Changing a nanobody against a DUF1492 protein

The target was the DUF1492 domain-containing protein from Facklamia hominis: MKVTSNISPFPKQKTLSSTTEDTLIKMLDLSEQINQYIDRVVDLKKEINEAIIALGNEEEKTILEKRYVCFIVWEQIALDMGYSLQNCFKIHKRALSNIEVTS

The starting nanobody, numbered sequentially along its chain, was: QVQLAESGGGLVQPGGSLRLSCSASGGTSTILTMGWYRQAPGKQRELVASIDLLFLSTTNYADSVKGRFTISRDNVEKRVYLEMNNLKPEDTAVYYCNAEKIFGTYWGQGTQVTVSS

Co-folded model of the target and the binder:
């Protein structure tokens, strides 16, 4: 391991050891933050799925599932369901309104 | 279901400072945003400050409070703070804590802030 080129000539006594420990502490903190974000995303996906399942209308459930669970683009959703894009958007708007009321 | 509790309101002279605190409990892991709104008598409730909690801690402020108010968060406890400096009589209002989830909006009961000479 070559360490010679990175050592400062100024009077700081233990810069390498202190800097390495600080970096490791920051890495552990960042890893913990990432795990918390992952847990939040998992919880958020669960809430979205539960809200979709709670809808009473099958067309609304299907559109939200295709769009937000399966990540299908609108043009393909319209083809899959045999609807115009405009009809899909109308159902989508109604679905989002119904989720807000029932939640 | 999220429950919010505010504290820190009171009476203060113009130019003074107050610090509001809001704690959240119940289903807090999926809160997207927390913040503060205020409502003066006869006026609509308006946004004062908000902070994103889910991903990045991006803050937003009403123009009327920029440079005077600071919103911050406590990552360990789901708690947000509003530091209010250089208070003016027009800041007099009931201040409400707010939390937003993807499918719900939650409000505290409010805390009175009165700025008068």
């Amino acid at each position: 391991m070559k360490v010679t080129s990175n050592i400062s000539p100024f009077p700081k006594q233990k810069t390498l050891s202190s800097t390495t420990e600080d970096t490791l502490i920051k890495m552990l903190d960042l890893s913990e933050q990432i795990n918390q974000y992952i847990d939040r995303v998992v919880d958020l996906k669960k809430e979205i799925n539960e809200a979709i399942i709670a809808l009473g209308n099958e067309e609304e459930k299907t559109i939200l599932e295709k769009r937000y669970v399966c990540f299908i683009v609108w043009e393909q959703i319209a083809l899959d369901m045999g609807y115009s894009l405009q009809n899909c958007f109308k159902i989508h708007k109604r679905a989002l309104s119904n989720i807000e009321v029932t939640s | 279901q999220v429950q919010l509790a505010e504290s820190g309101g009171g009476l203060v002279q113009p130019g003074g400072s107050l610090r509001l605190s809001c704690s959240a409990s119940g289903g807090t892991s999926t809160i997207l945003t927390m913040g503060w709104y205020r409502q003066a008598p006869g006026k609509q409730r308006e946004l004062v400050a908000s902070i994103d909690l889910l991903f990045l801690s991006t803050t937003n402020y009403a123009d009327s409070v920029k440079g005077r108010f600071t919103i911050s968060r406590d990552n360990v406890e789901k708690r947000v703070y509003l530091e209010m400096n250089n208070l003016k009589p027009e800041d007099t209002a009931v201040y409400y804590c707010n939390a937003e989830k993807i499918f719900g909006t939650y409000w505290g009961q409010g805390t009175q802030v009165t700025v008068s000479s």

All structures and binding effects described here came from computed predictions, and none was measured.

The first variant carried F103I, in the binder's CDR3, and gave a predicted loss against the starting design. F103 had lain against the target's I48, A51 and I99, a hydrophobic patch on its helices. Isoleucine is also hydrophobic, but it is shorter and branches near the backbone, so it may have covered that patch poorly. The variant could not be placed reliably on the target, which left this explanation untested.

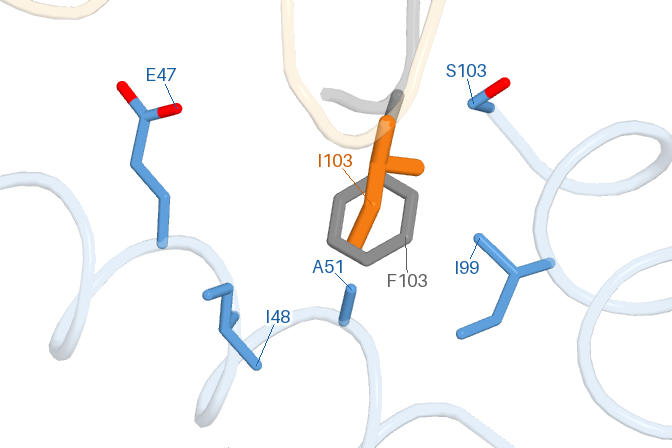
F103I beside target I48, A51 and I99, with the old side chain in gray, the new one in orange and the target's residues in blue. Each close-up shows one of several predicted models, with close polar atoms joined by dashes; a bond that most other predictions lack is treated as absent in the text.

L54M, in CDR2, left predicted binding about where it was. The binder's L54 had made a backbone hydrogen bond to the target's R40 and rested its side chain on the same residue. Methionine did both, as might be expected of a nonpolar side chain of similar size, and the starting design was kept.

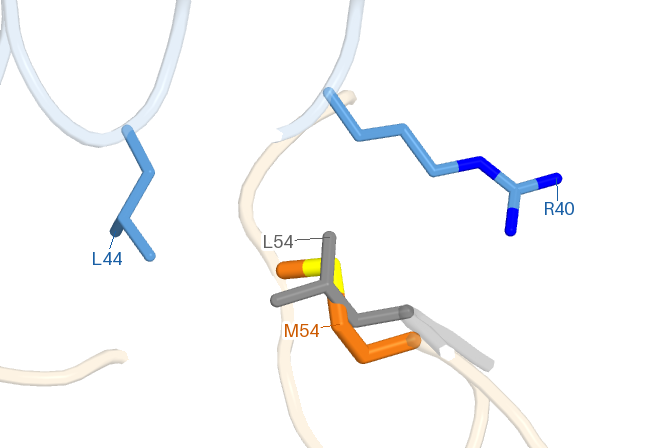
L54M with target R40 and L44.

For K101Y, in CDR3, the predicted effect was negative. The binder's lysine had formed a salt bridge with the target's E47, which an uncharged tyrosine cannot do. Losing that pair may have mattered at this stage, but the model gave no dependable complex in which to check.

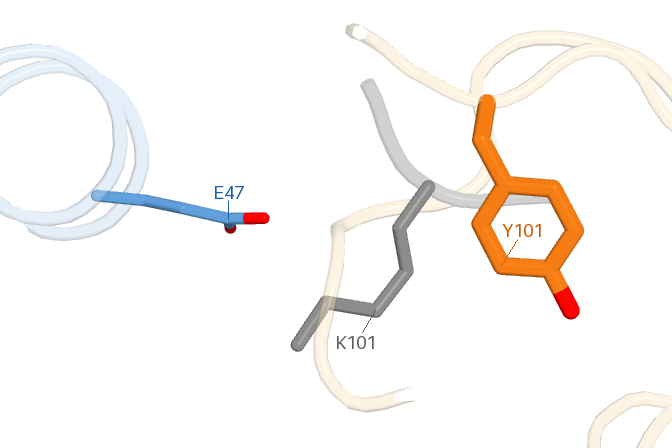
K101Y with target E47.

L54P produced a predicted loss, and the binder's position became uncertain. Proline has no backbone NH and restricts the shape of a loop, so it could have disturbed both the backbone hydrogen bond and the packing that leucine had made with the target's R40.

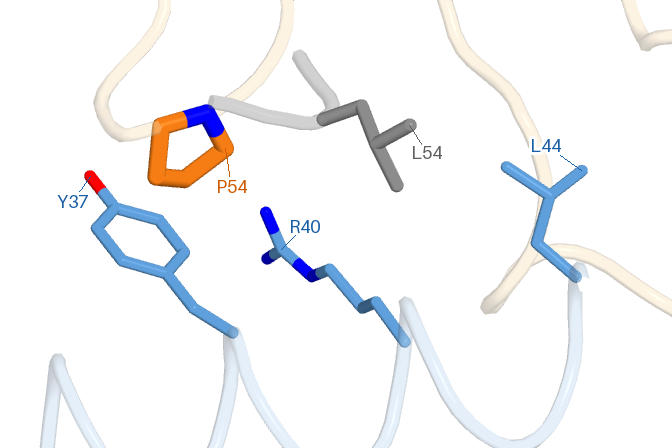
L54P, overlaid on the earlier design's pose, with target Y37, R40 and L44.

One residue earlier in CDR2, L53D was neutral in the prediction. The aspartate kept the backbone hydrogen bond to the target's R40 and added a salt bridge to it, and the backbones of binder S29 and I31 also bonded to that arginine. Meanwhile, binder F55 came off the target's V41. The new polar contacts may merely have offset the lost packing, since charged groups must give up water to pair. The starting design remained the best design so far.

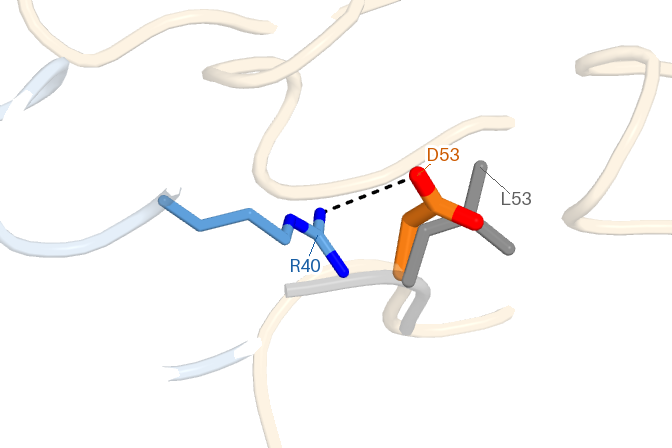
L53D with target R40.

I102F, in CDR3, brought a predicted gain. Isoleucine had packed on the target's L44, whereas phenylalanine lay against I48 and Y68. Its neighbor in the binder, F103, also extended its contacts to the target's I52 and L96. The larger, flat ring seemed to fit this hydrophobic and aromatic surface well and to help seat the ring next to it. This variant became the best design so far.

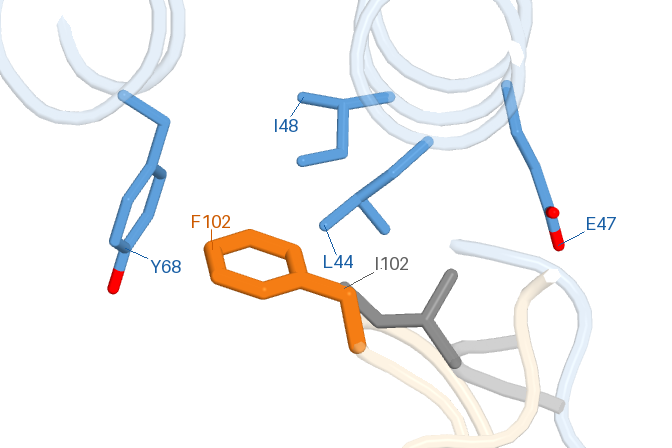
I102F with target L44, E47, I48 and Y68.

The pair F102H/T105Y caused a large predicted loss, with no trustworthy placement of the binder. Histidine put a smaller, more polar ring where phenylalanine had met the target's I48 and Y68, while binder T105 had had no consistent contact to lose. That made the histidine the more obvious suspect, although the two changes were not separated.

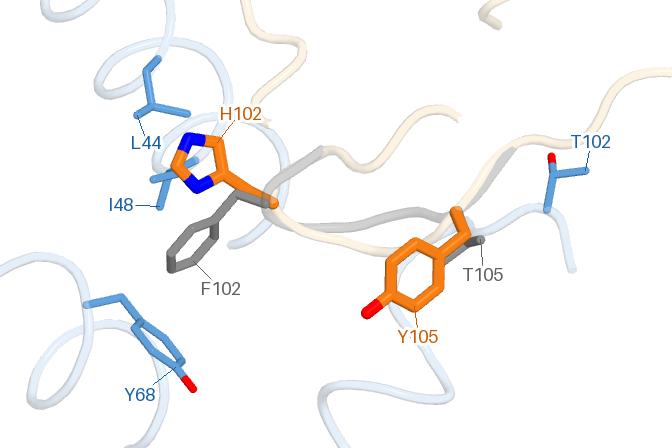
F102H/T105Y, overlaid on the earlier design's pose, with target L44, I48, Y68 and T102.

With F55G/F103L, the predicted effect was strongly negative. The binder gave up a ring in each of two loops: F55 had covered the target's V41, and F103 had spanned I48, A51, I52, L96 and I99. Glycine has no side chain to pack, and leucine offers less surface than phenylalanine. No clear binding arrangement emerged, and either change could have been responsible.

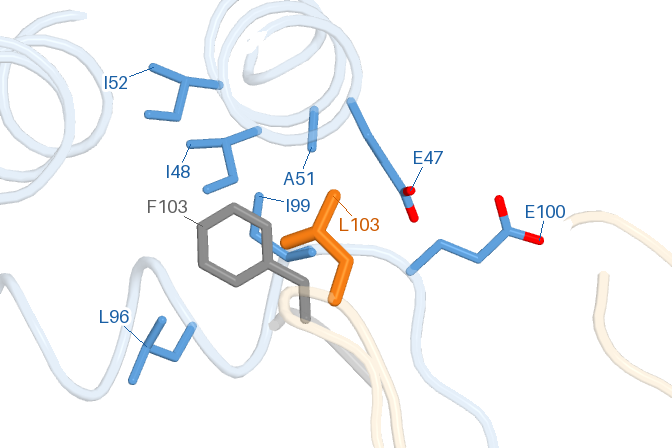
F103L from the F55G/F103L variant, overlaid on the earlier design's pose, with target I48, A51, I52, L96 and I99.

F103Y on its own led to a large predicted loss. It kept the binder's aromatic ring and added only a hydroxyl, yet the complex could no longer be modelled with confidence. The target residues around F103 were nonpolar, so the hydroxyl may have lacked either room or a hydrogen-bond partner. Together with F103I, this suggested that the site needed both the shape and the nonpolar character of phenylalanine.

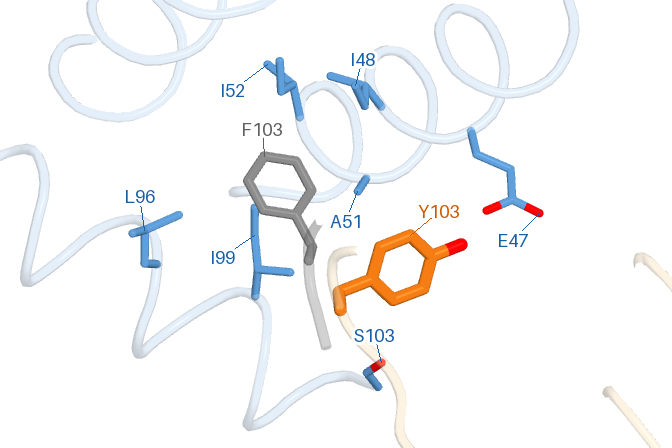
F103Y with target I48, A51, I52, L96 and I99.

S29D/G104L, spanning CDR1 and CDR3, came out as a predicted loss. The binder's S29 had hydrogen-bonded to the target's D43, but aspartate, which shares the charge of D43, only grazed R40. Leucine at 104 found the target's E47, I48 and A51, where glycine had made no lasting contact. The binder shifted, with its K101 now packing on E47, while its F55 left V41 and its F103 left A51. The new contacts thus came at the expense of established ones, though the shift could not be assigned to one change.

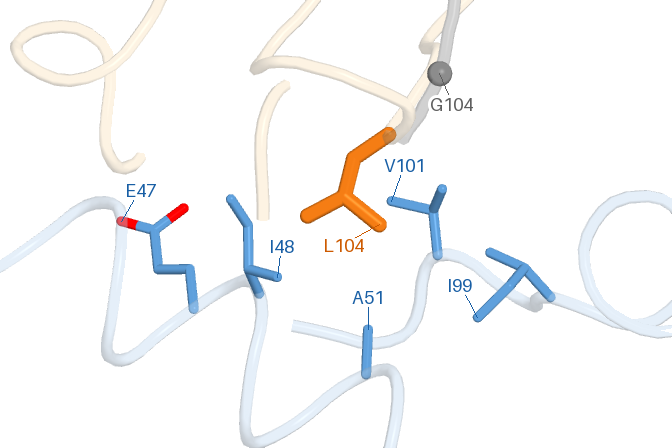
G104L from the S29D/G104L variant, with target E47, I48 and A51.

L53G/F55Y made no appreciable difference to predicted binding. In the best design so far, binder L53 had only brushed the target's R40, so glycine had little to forfeit. Tyrosine at 55 packed on the target's Y37 instead of V41, apparently trading one contact for a comparable one. Neither change was kept.

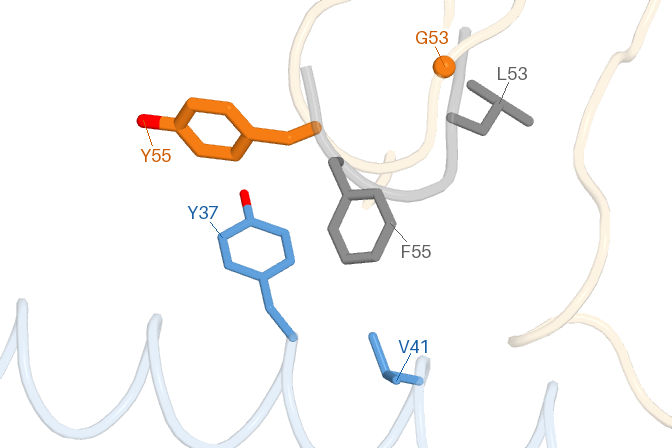
L53G/F55Y with target Y37 and V41.

The predicted effect of L54F/Y106R was positive. Phenylalanine at binder position 54 kept the backbone hydrogen bond and the packing on the target's R40, and also reached V41 and L44. A broad ring suits such a surface, formed by the stem of an arginine and nearby aliphatic side chains. In CDR3, R106 made only a glancing contact with the target's S103, where tyrosine had made no regular one. The contacts pointed toward F54 as the main contributor, but neither change was tested alone. Both were carried forward with F102.

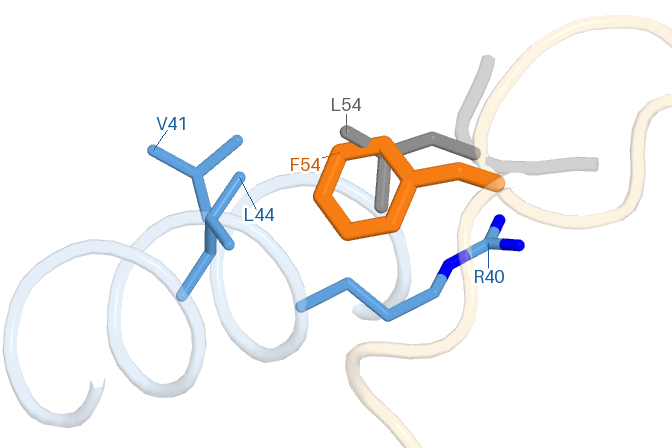
L54F from the L54F/Y106R variant, with target R40, V41 and L44.

A large predicted loss followed F102L/F103I. The binder's two rings had together covered the target's I48, A51, I52, Y68, L96 and I99, and with smaller aliphatic side chains in their place the model found no convincing pose. As with F103I alone, hydrophobicity by itself did not appear to be enough.

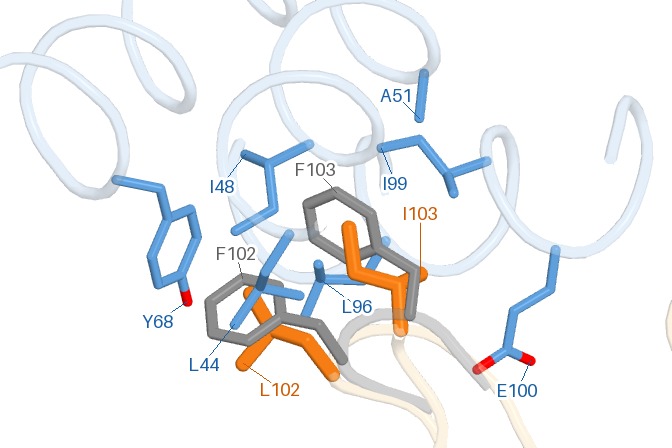
F102L/F103I, overlaid on the earlier design's pose, with target I48, A51, Y68, L96 and I99.

F54P/L56Y, both in CDR2, had a negative predicted effect. Proline lost the backbone hydrogen bond and the packing across the target's R40, V41 and L44, keeping only a faint touch on R40. Tyrosine at 56 lost the slight contact that leucine had made with the target's Y37. Over in CDR3, binder F103 also let go of the target's I52 and Y68, hinting that CDR2 helped to position the whole binder. The result agreed with the earlier L54P, though the tyrosine may have contributed.

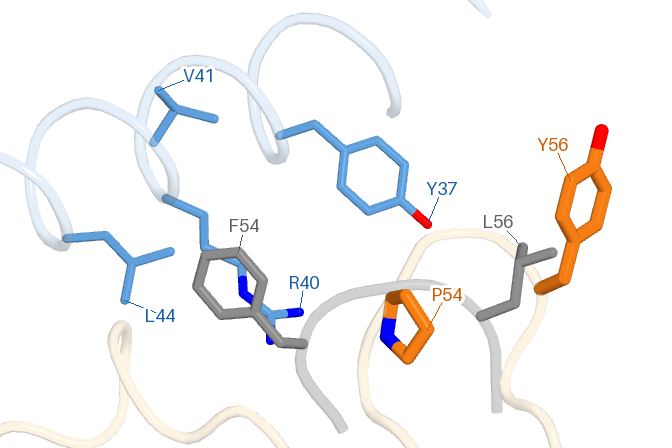
F54P/L56Y with target Y37, R40, V41 and L44.

For F54Y/F103V, the prediction was a large loss, and the binding mode was unresolved. Valine was much too small to span the target surface that binder F103 had covered, in keeping with the other replacements there. Whether a tyrosine at 54 could have sat on the target's R40, V41 and L44 remained an open question.

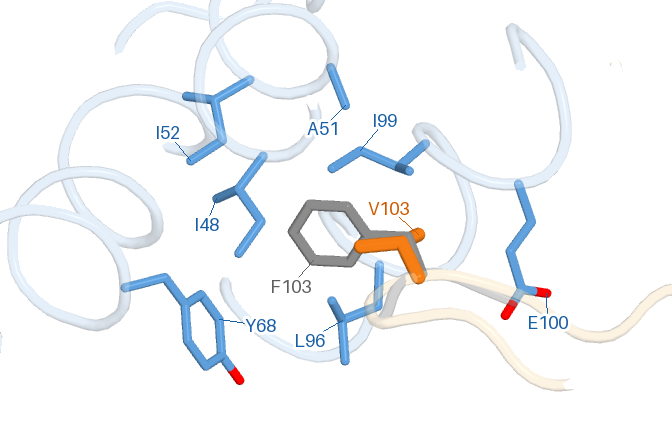
F103V from the F54Y/F103V variant, overlaid on the earlier design's pose, with target I48, A51, I52, Y68, L96 and I99.

S29Q/F102K had a strongly negative predicted effect. Glutamine lost the hydrogen bond from binder S29 to the target's D43 and only skimmed D43 and R40. Lysine at 102 still lay on the target's I48 and Y68, but it brought a charge and a thin, flexible chain to a largely nonpolar site. Binder F103 lost the target's I52, and the framework residues R73 and K78 came close to the target's R40, which carries the same charge. Any of these could have added to the loss.

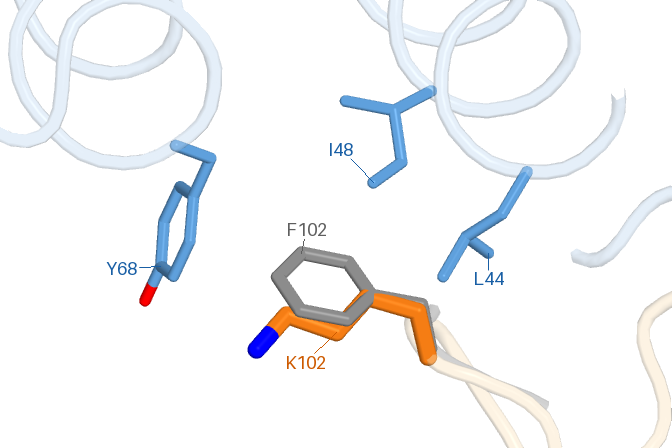
F102K from the S29Q/F102K variant, with target L44, I48 and Y68.

K101Y/G104F, both in CDR3, yielded a predicted gain. Tyrosine gave up the salt bridge to the target's E47 and found no stable partner. Phenylalanine, however, packed on E100 and S103 at the target's C-terminal end, where glycine had scarcely reached E100. Binder V2 formed a hydrogen bond with the target's S103, backbone to backbone, and binder R106 bonded to the backbone of E100. In CDR1, T30 gained a backbone hydrogen bond to the target's E47 but stopped packing on D43 and E47, and S29 lost its bond to D43.

Since K101Y alone had been unfavorable, F104 was the likelier source of the gain, perhaps by anchoring the binder so that the salt bridge became dispensable. That earlier test was on a different background, however, and G104F was never tried alone. Both changes joined the best design so far.

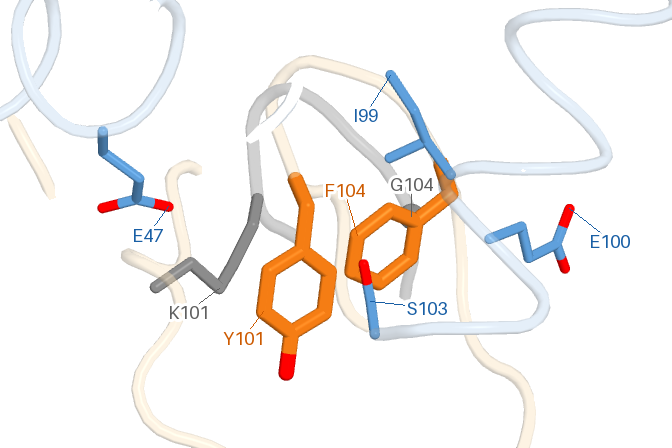
K101Y/G104F with target E47, E100 and S103.

F102M resulted in a large predicted loss. Methionine still packed on the target's I48 and Y68 and even added L44, so its own contacts did not explain the result. Elsewhere, binder F103 lost the target's I52, and the backbone hydrogen bonds from binder V2 to target S103 and from binder L53 to target R40 disappeared. The rigid ring at 102 may have held the binder in an orientation that a flexible chain could not maintain.

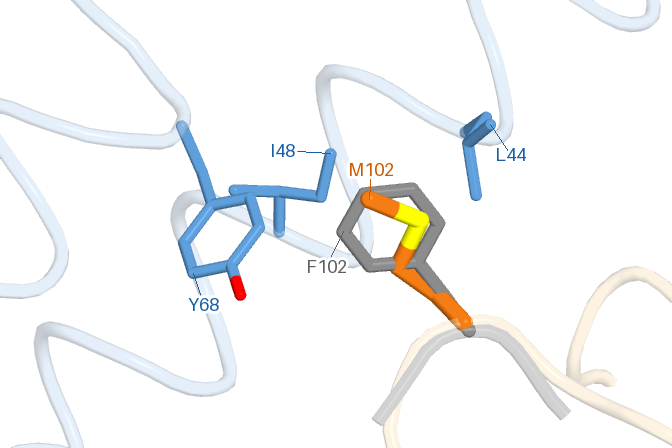
F102M with target L44, I48 and Y68.

The best design overall carried L54F/K101Y/I102F/G104F/Y106R. It showed a large predicted gain over the start, and its interface was modelled with confidence.

Its sequence was: QVQLAESGGGLVQPGGSLRLSCSASGGTSTILTMGWYRQAPGKQRELVASIDLFFLSTTNYADSVKGRFTISRDNVEKRVYLEMNNLKPEDTAVYYCNAEYFFFTRWGQGTQVTVSS

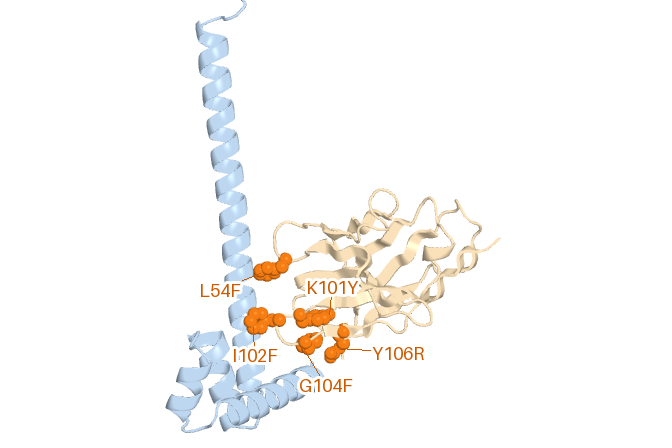
The final complex, with the target in pale blue, the binder in pale orange and the side chains that differ from the start as orange spheres.

Against this target, the predictions favored a core of two phenylalanines in the binder's CDR3, with F102 on the target's I48 and Y68, and F103 across I48, A51, I52, Y68, L96 and I99. In CDR2 they favored a broad nonpolar ring at 54, lying on the target's R40, V41 and L44, and backbone hydrogen bonds to R40 from positions 53 and 54. Beside it, binder F55 and L56 packed on the target's Y37, and tyrosine appeared acceptable at 55.

At the edges, the favored design engaged the target's C-terminal end. Binder F104 packed on E100 and S103, R106 made a salt bridge and a hydrogen bond with E100, and Q1 and V2 bonded to the backbone of V101 and S103. Binder T30 hydrogen-bonded to the target's E47, and the salt bridge from position 101 was no longer needed in that setting. The predictions argued against smaller, more flexible or more polar side chains at 102 and 103, even tyrosine at 103, and against proline at 54. An added salt bridge to R40 brought no predicted benefit, and new contacts were a poor trade when they unseated the core rings.